Engineer: The starting design is an antibody Fv against the RNase H type-1 domain of the putative ribonuclease H protein At1g65750 from Arabidopsis thaliana.

Target: CVGWVKVNTDGASRGNPGLASAGGVLRDCTGAWCGGFSLNIGRCSAPQAELWGVYYGLYFAWEKKVPRVELEVDSEVIVGFLKTGISDSHPLSFLVRLCHGFLQKDWLVRIVHVYREANRLADGLANYAFS

Starting design: VH: QVQLVQSGAEVKKPGASVKVSCKASGYTFDNDYMHWVRQAPGQGLEWMGRIAVFRGFPKYAPRLQDRVTMTRDTSTSTVYMELSSLRSEDTAVYYCARLDPDDDDGLYYWGQGTTVTVSS VL: DVVMTQSPLSLPVTLGQPASISCKSSQSLVYSNGDTFLNWFQQRPGQSPRRLIYEASNRDSGVPDRFSGSGSGTDFTLKISRVEAEDVGVYYCMQDLQTPLTFGQGTRLEIK

Predicted starting complex, target first:
Amino acid sequence: CVGWVKVNTDGASRGNPGLASAGGVLRDCTGAWCGGFSLNIGRCSAPQAELWGVYYGLYFAWEKKVPRVELEVDSEVIVGFLKTGISDSHPLSFLVRLCHGFLQKDWLVRIVHVYREANRLADGLANYAFS
Amino acid sequence: QVQLVQSGAEVKKPGASVKVSCKASGYTFDNDYMHWVRQAPGQGLEWMGRIAVFRGFPKYAPRLQDRVTMTRDTSTSTVYMELSSLRSEDTAVYYCARLDPDDDDGLYYWGQGTTVTVSS
Amino acid sequence: DVVMTQSPLSLPVTLGQPASISCKSSQSLVYSNGDTFLNWFQQRPGQSPRRLIYEASNRDSGVPDRFSGSGSGTDFTLKISRVEAEDVGVYYCMQDLQTPLTFGQGTRLEIK
Repeated sequence: CVGWVKVNTDGASRGNPGLASAGGVLRDCTGAWCGGFSLNIGRCSAPQAELWGVYYGLYFAWEKKVPRVELEVDSEVIVGFLKTGISDSHPLSFLVRLCHGFLQKDWLVRIVHVYREANRLADGLANYAFS
Repeated sequence: QVQLVQSGAEVKKPGASVKVSCKASGYTFDNDYMHWVRQAPGQGLEWMGRIAVFRGFPKYAPRLQDRVTMTRDTSTSTVYMELSSLRSEDTAVYYCARLDPDDDDGLYYWGQGTTVTVSS
Repeated sequence: DVVMTQSPLSLPVTLGQPASISCKSSQSLVYSNGDTFLNWFQQRPGQSPRRLIYEASNRDSGVPDRFSGSGSGTDFTLKISRVEAEDVGVYYCMQDLQTPLTFGQGTRLEIK
């Protein structure tokens, strides 16, 4: 865990599709706060909002020059797309490719599924963007 | 037990290619990075590159990037390093290694090494 | 590329005496949270390298407590408090903050 920053991300939408937002939190291995975000992302489906959350989580970690990232997401499906890829014809393929662009940068990334109890702060930050 | 077992020694002529394998066992091979490091006779250690096992994303040392290719096969837990257009200065022991300190057992592992000899 | 410079390159030591190896990097190896991306490896004759120290000062599992690492920023030191016969070999520092990962030239420790 030393040298790793955990990035928890989530997305929310009011409707599917609907008004959407993304949120995330960055913490070091002791649990100390390293940053967070809460963003309005326009209108999209719930899975699209989750992938935008991943994208911005990776973006902010990269901007903070984090050398090792543990990305934690509460959707097994999204984790699967990030790890194994997705067909070019899938509606989410564009966003998955954007995320893959970050995965190829000069850093280490681990991608881990977490249950929603472990992701509540990221979920809260995503929902805060609606206010 | 965690092990990295490499393929056997190779003798090659200049201009040929060599492909060295590294088979991992004893841990989950799905969120890992595997590095390749070589050591010419009587010389120090040179990092060649690494591969992210889960997607096969490589990062190569700039000095070697035109000649090196790293791949993996997740079904057999095996990583490969191929070096093309071999020269006599590529004679070395080639190691695969887990170099990232933040795994859950705190241990690192190096393969036993594969001697590649390039001679005419 | 981050250049890692070790000194001395050859270190003859009397058995039981202390040894000290310096490693300097061409740029800071410290991330903003204080984590330090400097490692020390030992390579005994005929063997694969073995990690001794990670994150500048943490001994790896099974490494004797006579080995210690210290330093920060760009200047790092590996110390052996009392050299034993089994300590013969080549010692390398390595940075893992950015690619390409780079090693020092190595310090050959010998018993005189």

How does it sit?

Analyst: All structures and outcomes here are computed predictions, not experimental measurements. Numbering is sequential along each chain; HC and LC mark the binder's heavy and light chains, and unprefixed residues are the target's.

HC N31 and HC Y33 hydrogen-bond to a strand's backbone at I111 and V109, HC R50 forms a salt bridge with D106, and HC F57 rests on helical H100, L103 and Q104. The light chain covers K64 through R68, pairing LC D96 with R68.

Engineer: What happens with HC F54Y and HC F57T?

Analyst: The modelled interaction gets weaker. The tyrosine adds a hydrogen bond to the V109 backbone, but threonine gives up H100 and L103 and only grazes Q104. Uncovering that helix may be the cost, though neither replacement is isolated.

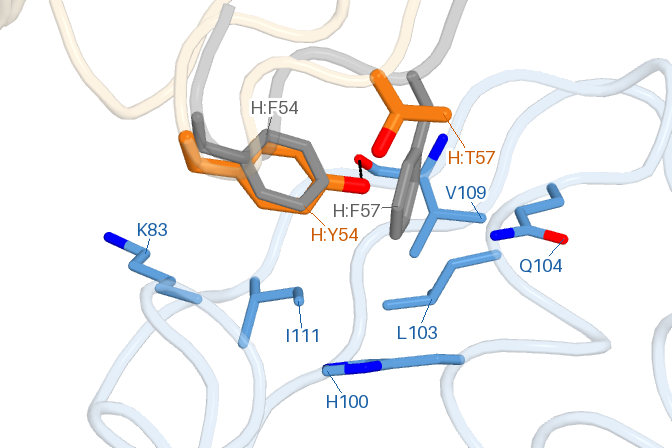
HC F54Y and HC F57T, old side chains gray and new orange, with target residues including H100, L103 and V109 in blue. Throughout, dashed lines are the polar contacts of just the one model drawn; the discussion ignores those that don't recur across predictions.

Engineer: And HC P101Y with LC Y31Q?

Analyst: This variant scores below the parent sequence. HC Y101 leaves R68 for V2 and bonds through its backbone to W4 and R110. LC Q31 merely brushes K65, losing the tyrosine's hold on K64 through P67, which may outweigh those gains.

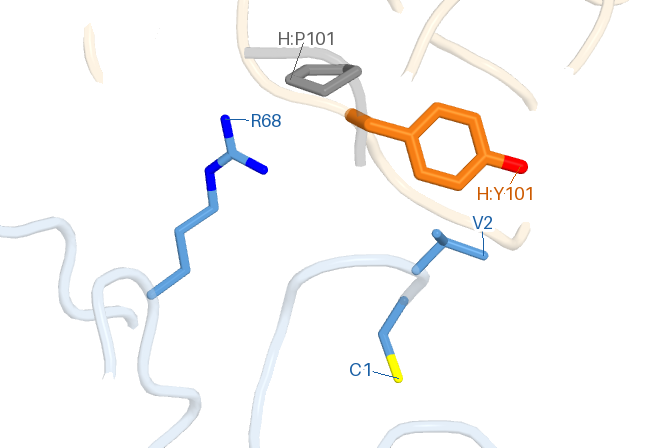
HC P101Y beside target C1, V2 and R68.

Engineer: What about HC R55L with HC D104A?

Analyst: The pair comes out slightly ahead in the prediction and becomes the parent sequence. In CDR-H2, leucine lies against K83 and L103, surrendering arginine's hydrogen bond to the T84 backbone. Removing positive charge beside K83 may help. HC position 104 has no stable contact either way, but could contribute indirectly.

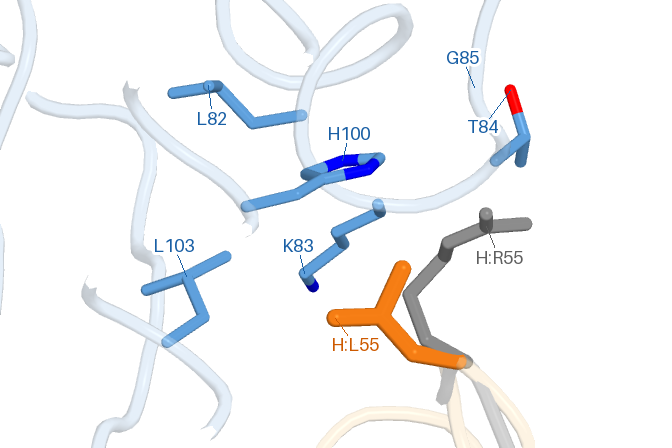
HC R55L among target K83, T84, H100 and L103.

Engineer: How do HC F54W and LC D35N fare?

Analyst: They score level with the parent sequence. Tryptophan adds L103 to K83 and I111, but HC L55 loses K83 and L103, suggesting the neighbours share one surface. LC N35 still touches G3, without the hydrogen bond.

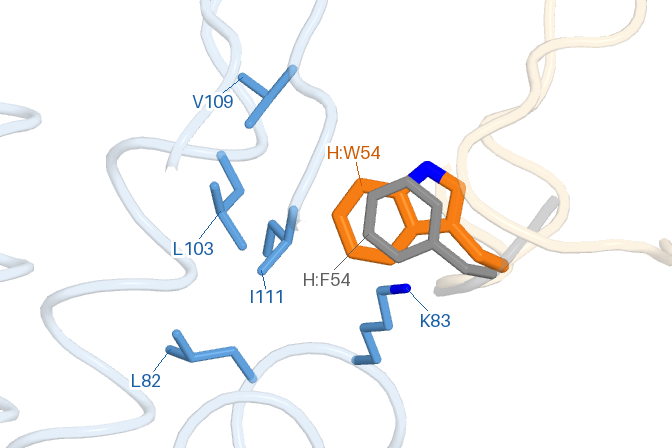
HC F54W near target K83, L103 and I111.

Engineer: What does HC L99D do?

Analyst: Predicted affinity is essentially unchanged. This CDR-H3 position goes from no lasting contact to skimming L108. HC D105 gains W4 while HC D100 loses L108, perhaps an even trade.

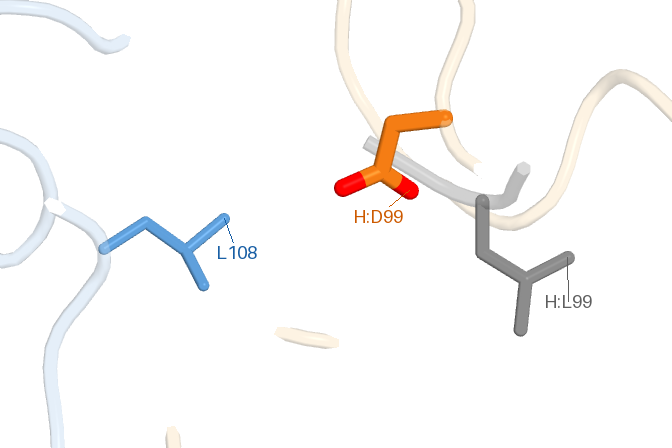
HC L99D with target L108.

Engineer: And LC N33G plus LC F37Y, in CDR-L1?

Analyst: The modelled interface holds steady. Glycine drops only a faint touch on D28. Tyrosine keeps P67 and R68 and bonds to the G3 backbone, while LC T99 loses its backbone bond to D106.

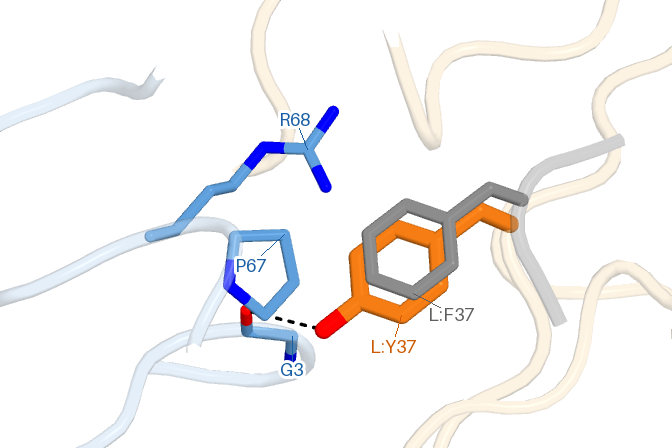
LC F37Y beside target G3, P67 and R68.

Engineer: What about HC P101M?

Analyst: It scores about the same. Proline's packing against R68 gives way to glancing contacts with V2 and R68. New bonds from the HC D102 backbone to W4 and R110 may compensate.

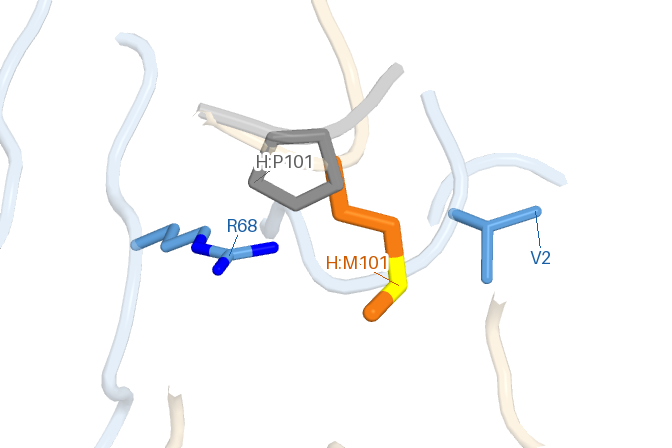
HC P101M near target V2 and R68.

Engineer: How about LC Y31S with LC Q98K?

Analyst: This is expected to enhance affinity slightly, and both enter the parent sequence. Serine keeps only P67, but neighbouring LC S32 now hydrogen-bonds to the backbone of K64 and K65, possibly using room the ring vacates. LC position 98 grazes D106 before and after; lysine may suit that acid, so the credit cannot be divided.

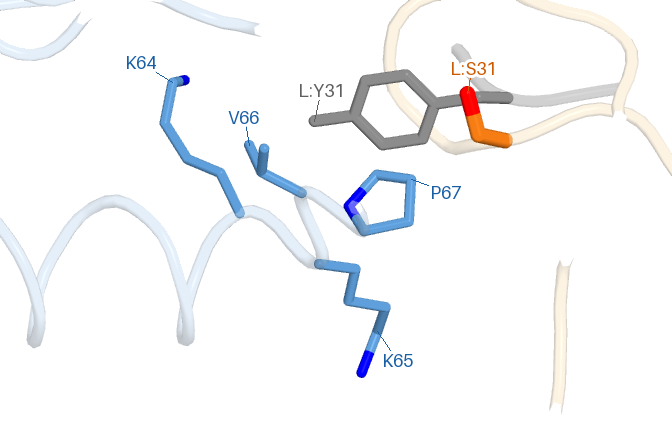
LC Y31S alongside target K64 through P67.

Engineer: What comes of LC S32Y with LC D96E?

Analyst: The modelled interface deteriorates. Tyrosine exchanges serine's bonds to the target backbone for packing on K65, V66 and P67. The longer glutamate retains the R68 salt bridge, but adjacent LC L97 loses P67. Either replacement could be responsible.

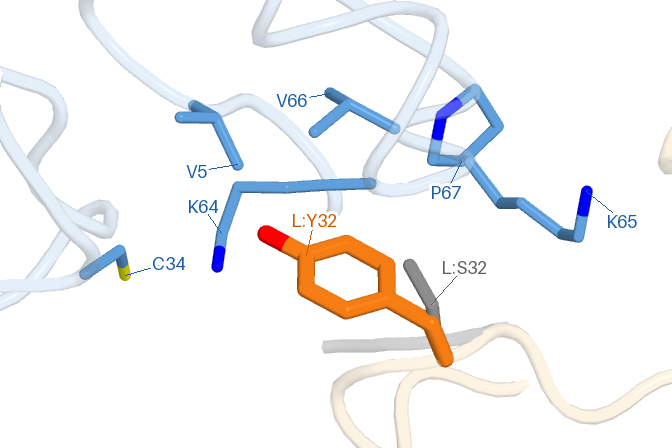
LC S32Y with target V5, C34 and K64 through P67.

Engineer: And LC T99R, in CDR-L3?

Analyst: The prediction hardly moves. A salt bridge to D106 replaces threonine's hydrogen bonds to it. With HC R50 already pairing with that acid, another positive charge may add little.

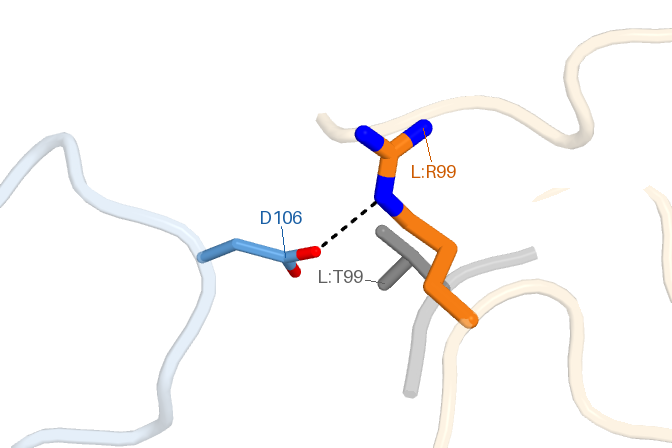
LC T99R beside target D106.

Engineer: What does HC R50V do?

Analyst: It is expected to reduce affinity. Arginine pairs with D106, bonds to the W107 backbone and leans on L108; the short valine reaches none of them. HC K59 picks up a salt bridge to D106, apparently an inadequate substitute.

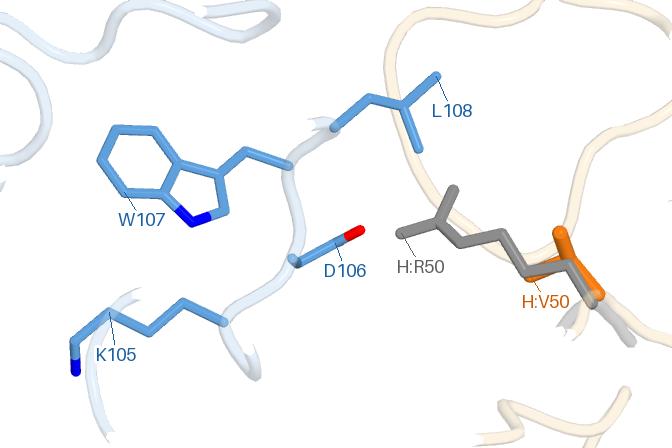
HC R50V with target D106, W107 and L108.

Engineer: And HC R50E?

Analyst: That also comes out behind in the prediction. Glutamate only skims L108, and its charge is unsuited to D106. Together, these variants suggest the position needs arginine's reach and hydrogen-bond donors along with its charge.

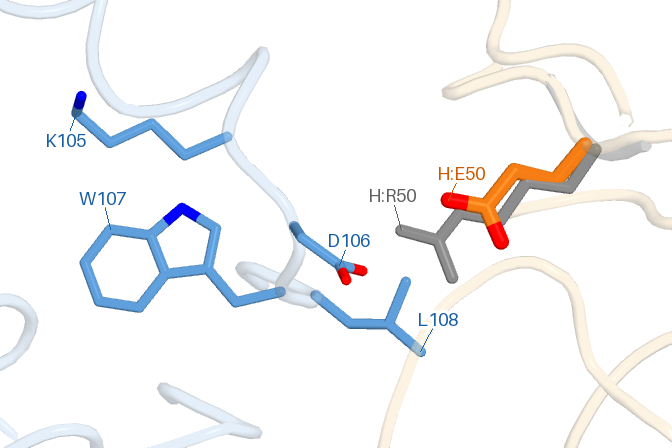
HC R50E near target K105 through L108.

Engineer: How does LC S31H compare?

Analyst: It scores below the parent sequence. Histidine keeps P67 and adds a bond to the K65 backbone, yet HC R50 loses W107 and L108, and HC F57 loses L103. The ring may shift how the whole Fv sits.

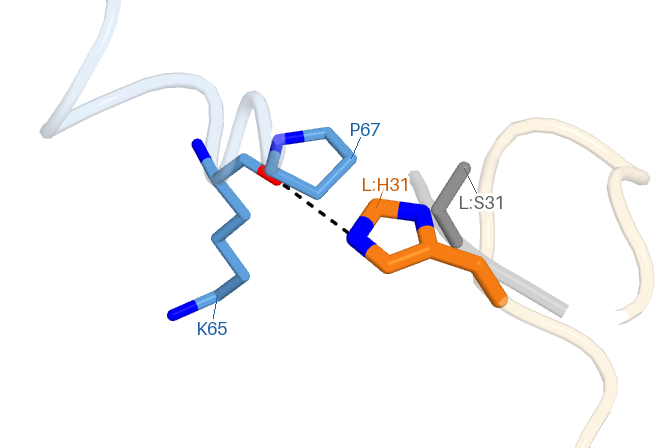
LC S31H beside target K65 and P67.

Engineer: What about HC D102N?

Analyst: The modelled interaction is about as strong as before. This CDR-H3 residue abandons its salt bridge with R110 for contacts with C1, V2 and W4. HC D103 takes over the bridge, which may cushion the change.

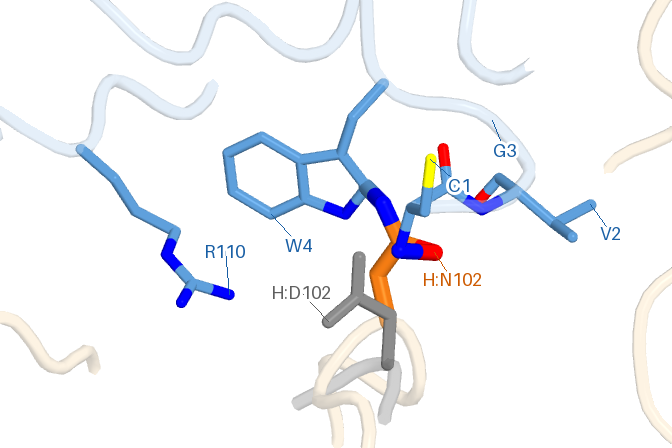
HC D102N among target C1, V2, W4 and R110.

Engineer: And HC N31M, in CDR-H1?

Analyst: Here the modelled interaction gets weaker. Asparagine lies against R110 and bonds to the I111 backbone, whereas methionine just brushes K83 and I111. HC D30 also loses a salt bridge to K83. The exposed strand backbone seems to need a polar partner.

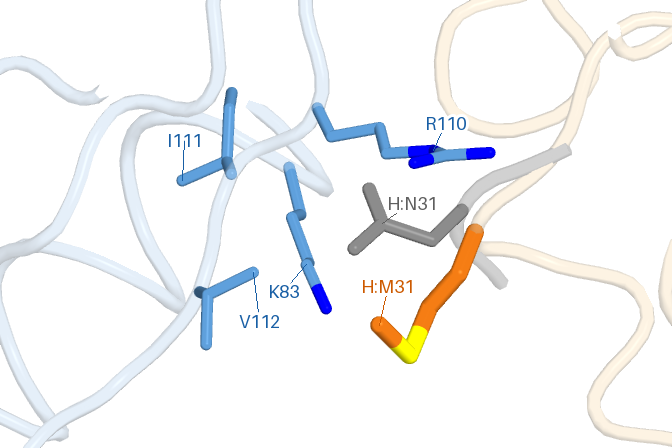
HC N31M near target K83, R110 and I111.

Engineer: What if HC D102N is combined with LC D35N?

Analyst: The variant ties with the parent sequence in the prediction. HC N102 loses the salt bridge and scarcely reaches R110, while LC N35 stays against G3. Neither negative charge appears essential.

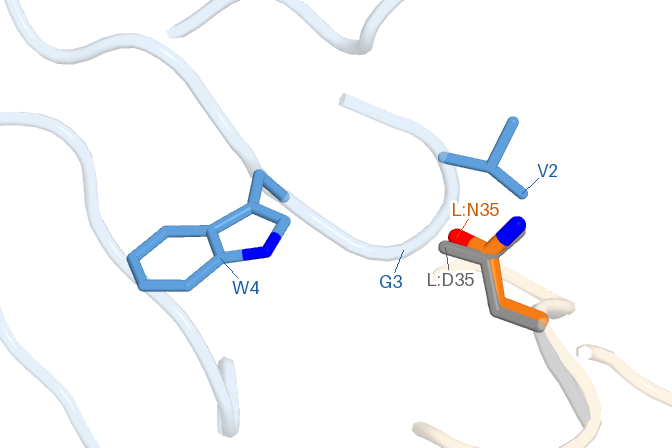
LC D35N alongside target V2, G3 and W4.

Engineer: How does LC S32F fare?

Analyst: The modelled interface improves, and this becomes the parent sequence. Phenylalanine gives up the bonds to the K64 and K65 backbone and settles against V5, C34, V66 and P67. Burying that nonpolar patch probably repays the loss. The earlier tyrosine misses V5 and C34, perhaps because of its hydroxyl or the accompanying LC D96E.

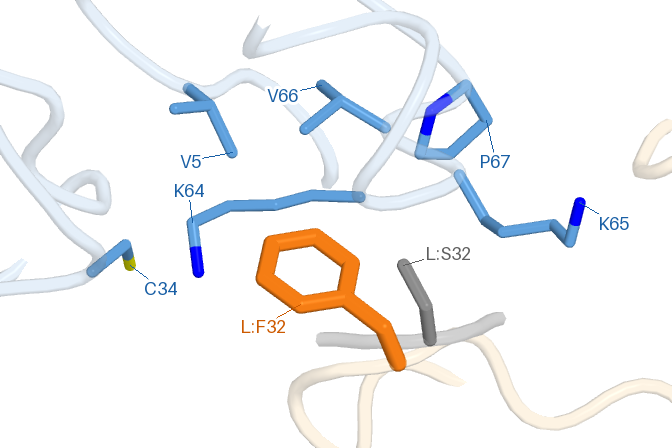
LC S32F with target V5, C34 and K64 through P67.

Engineer: What about LC D96W?

Analyst: It scores far below the parent sequence. Tryptophan still touches R68 and bonds to it through the backbone, but the salt bridge is gone, as is the one between HC R50 and D106. Lost charge and added bulk may together unsettle both chains.

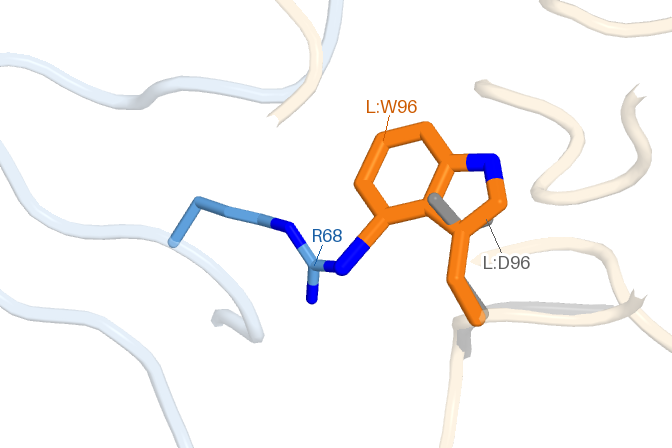
LC D96W beside target R68.

Engineer: And HC F54W alone?

Analyst: Expected affinity stays about the same. Tryptophan extends from K83 onto L103 and I111, while HC P101 loses R68. The contacts do not clearly explain why the extra packing brings nothing.

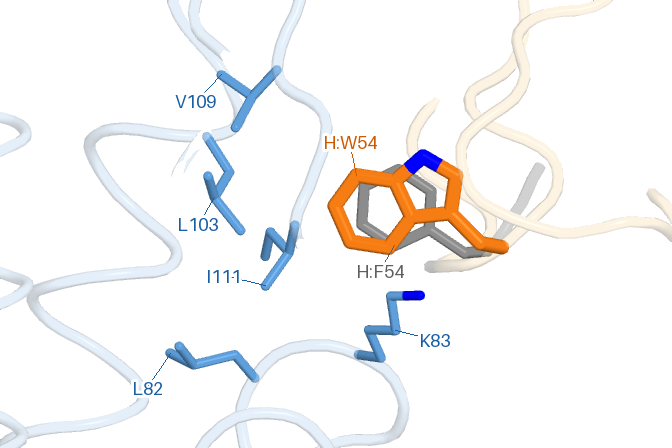
HC F54W among target K83, L103 and I111.

Engineer: Which design is best overall?

Analyst: The one carrying HC R55L, HC D104A, LC Y31S, LC S32F and LC Q98K. It comes out far ahead of the start in the prediction, with a confidently modelled interface.

Final design: VH: QVQLVQSGAEVKKPGASVKVSCKASGYTFDNDYMHWVRQAPGQGLEWMGRIAVFLGFPKYAPRLQDRVTMTRDTSTSTVYMELSSLRSEDTAVYYCARLDPDDADGLYYWGQGTTVTVSS VL: DVVMTQSPLSLPVTLGQPASISCKSSQSLVSFNGDTFLNWFQQRPGQSPRRLIYEASNRDSGVPDRFSGSGSGTDFTLKISRVEAEDVGVYYCMQDLKTPLTFGQGTRLEIK

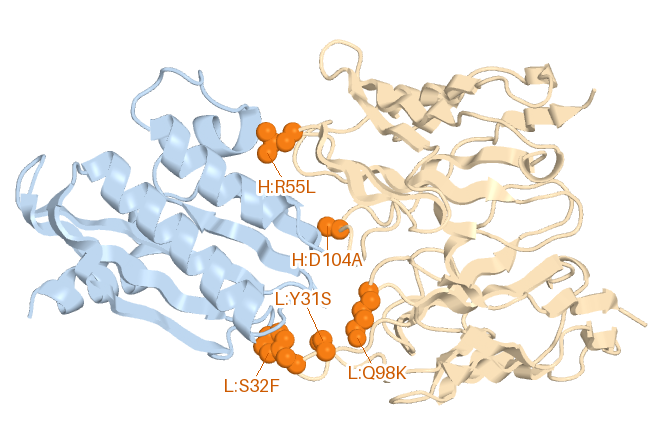
The whole final complex, target pale blue and binder pale orange, with side chains that differ from the start as orange spheres.

Engineer: What does this target want from a binder?

Analyst: The predictions favor complementary charges at HC R50, facing D106, and LC D96, facing R68, plus a small polar side chain at HC position 31 for the I111 backbone. They favor phenylalanine at LC position 32 over the nonpolar patch of V5, C34, V66 and P67, with a small serine preceding it. An aromatic HC F57 against the helix and a neutral HC L55 beside K83 also look useful, though that evidence comes from paired replacements.

They argue against removing or reversing those anchoring charges, and against methionine at HC position 31 or histidine at LC position 31. A larger ring at HC position 54 and the single CDR-H3 replacements bring no predicted gain, so a new contact is best weighed against what the rest of the interface gives up.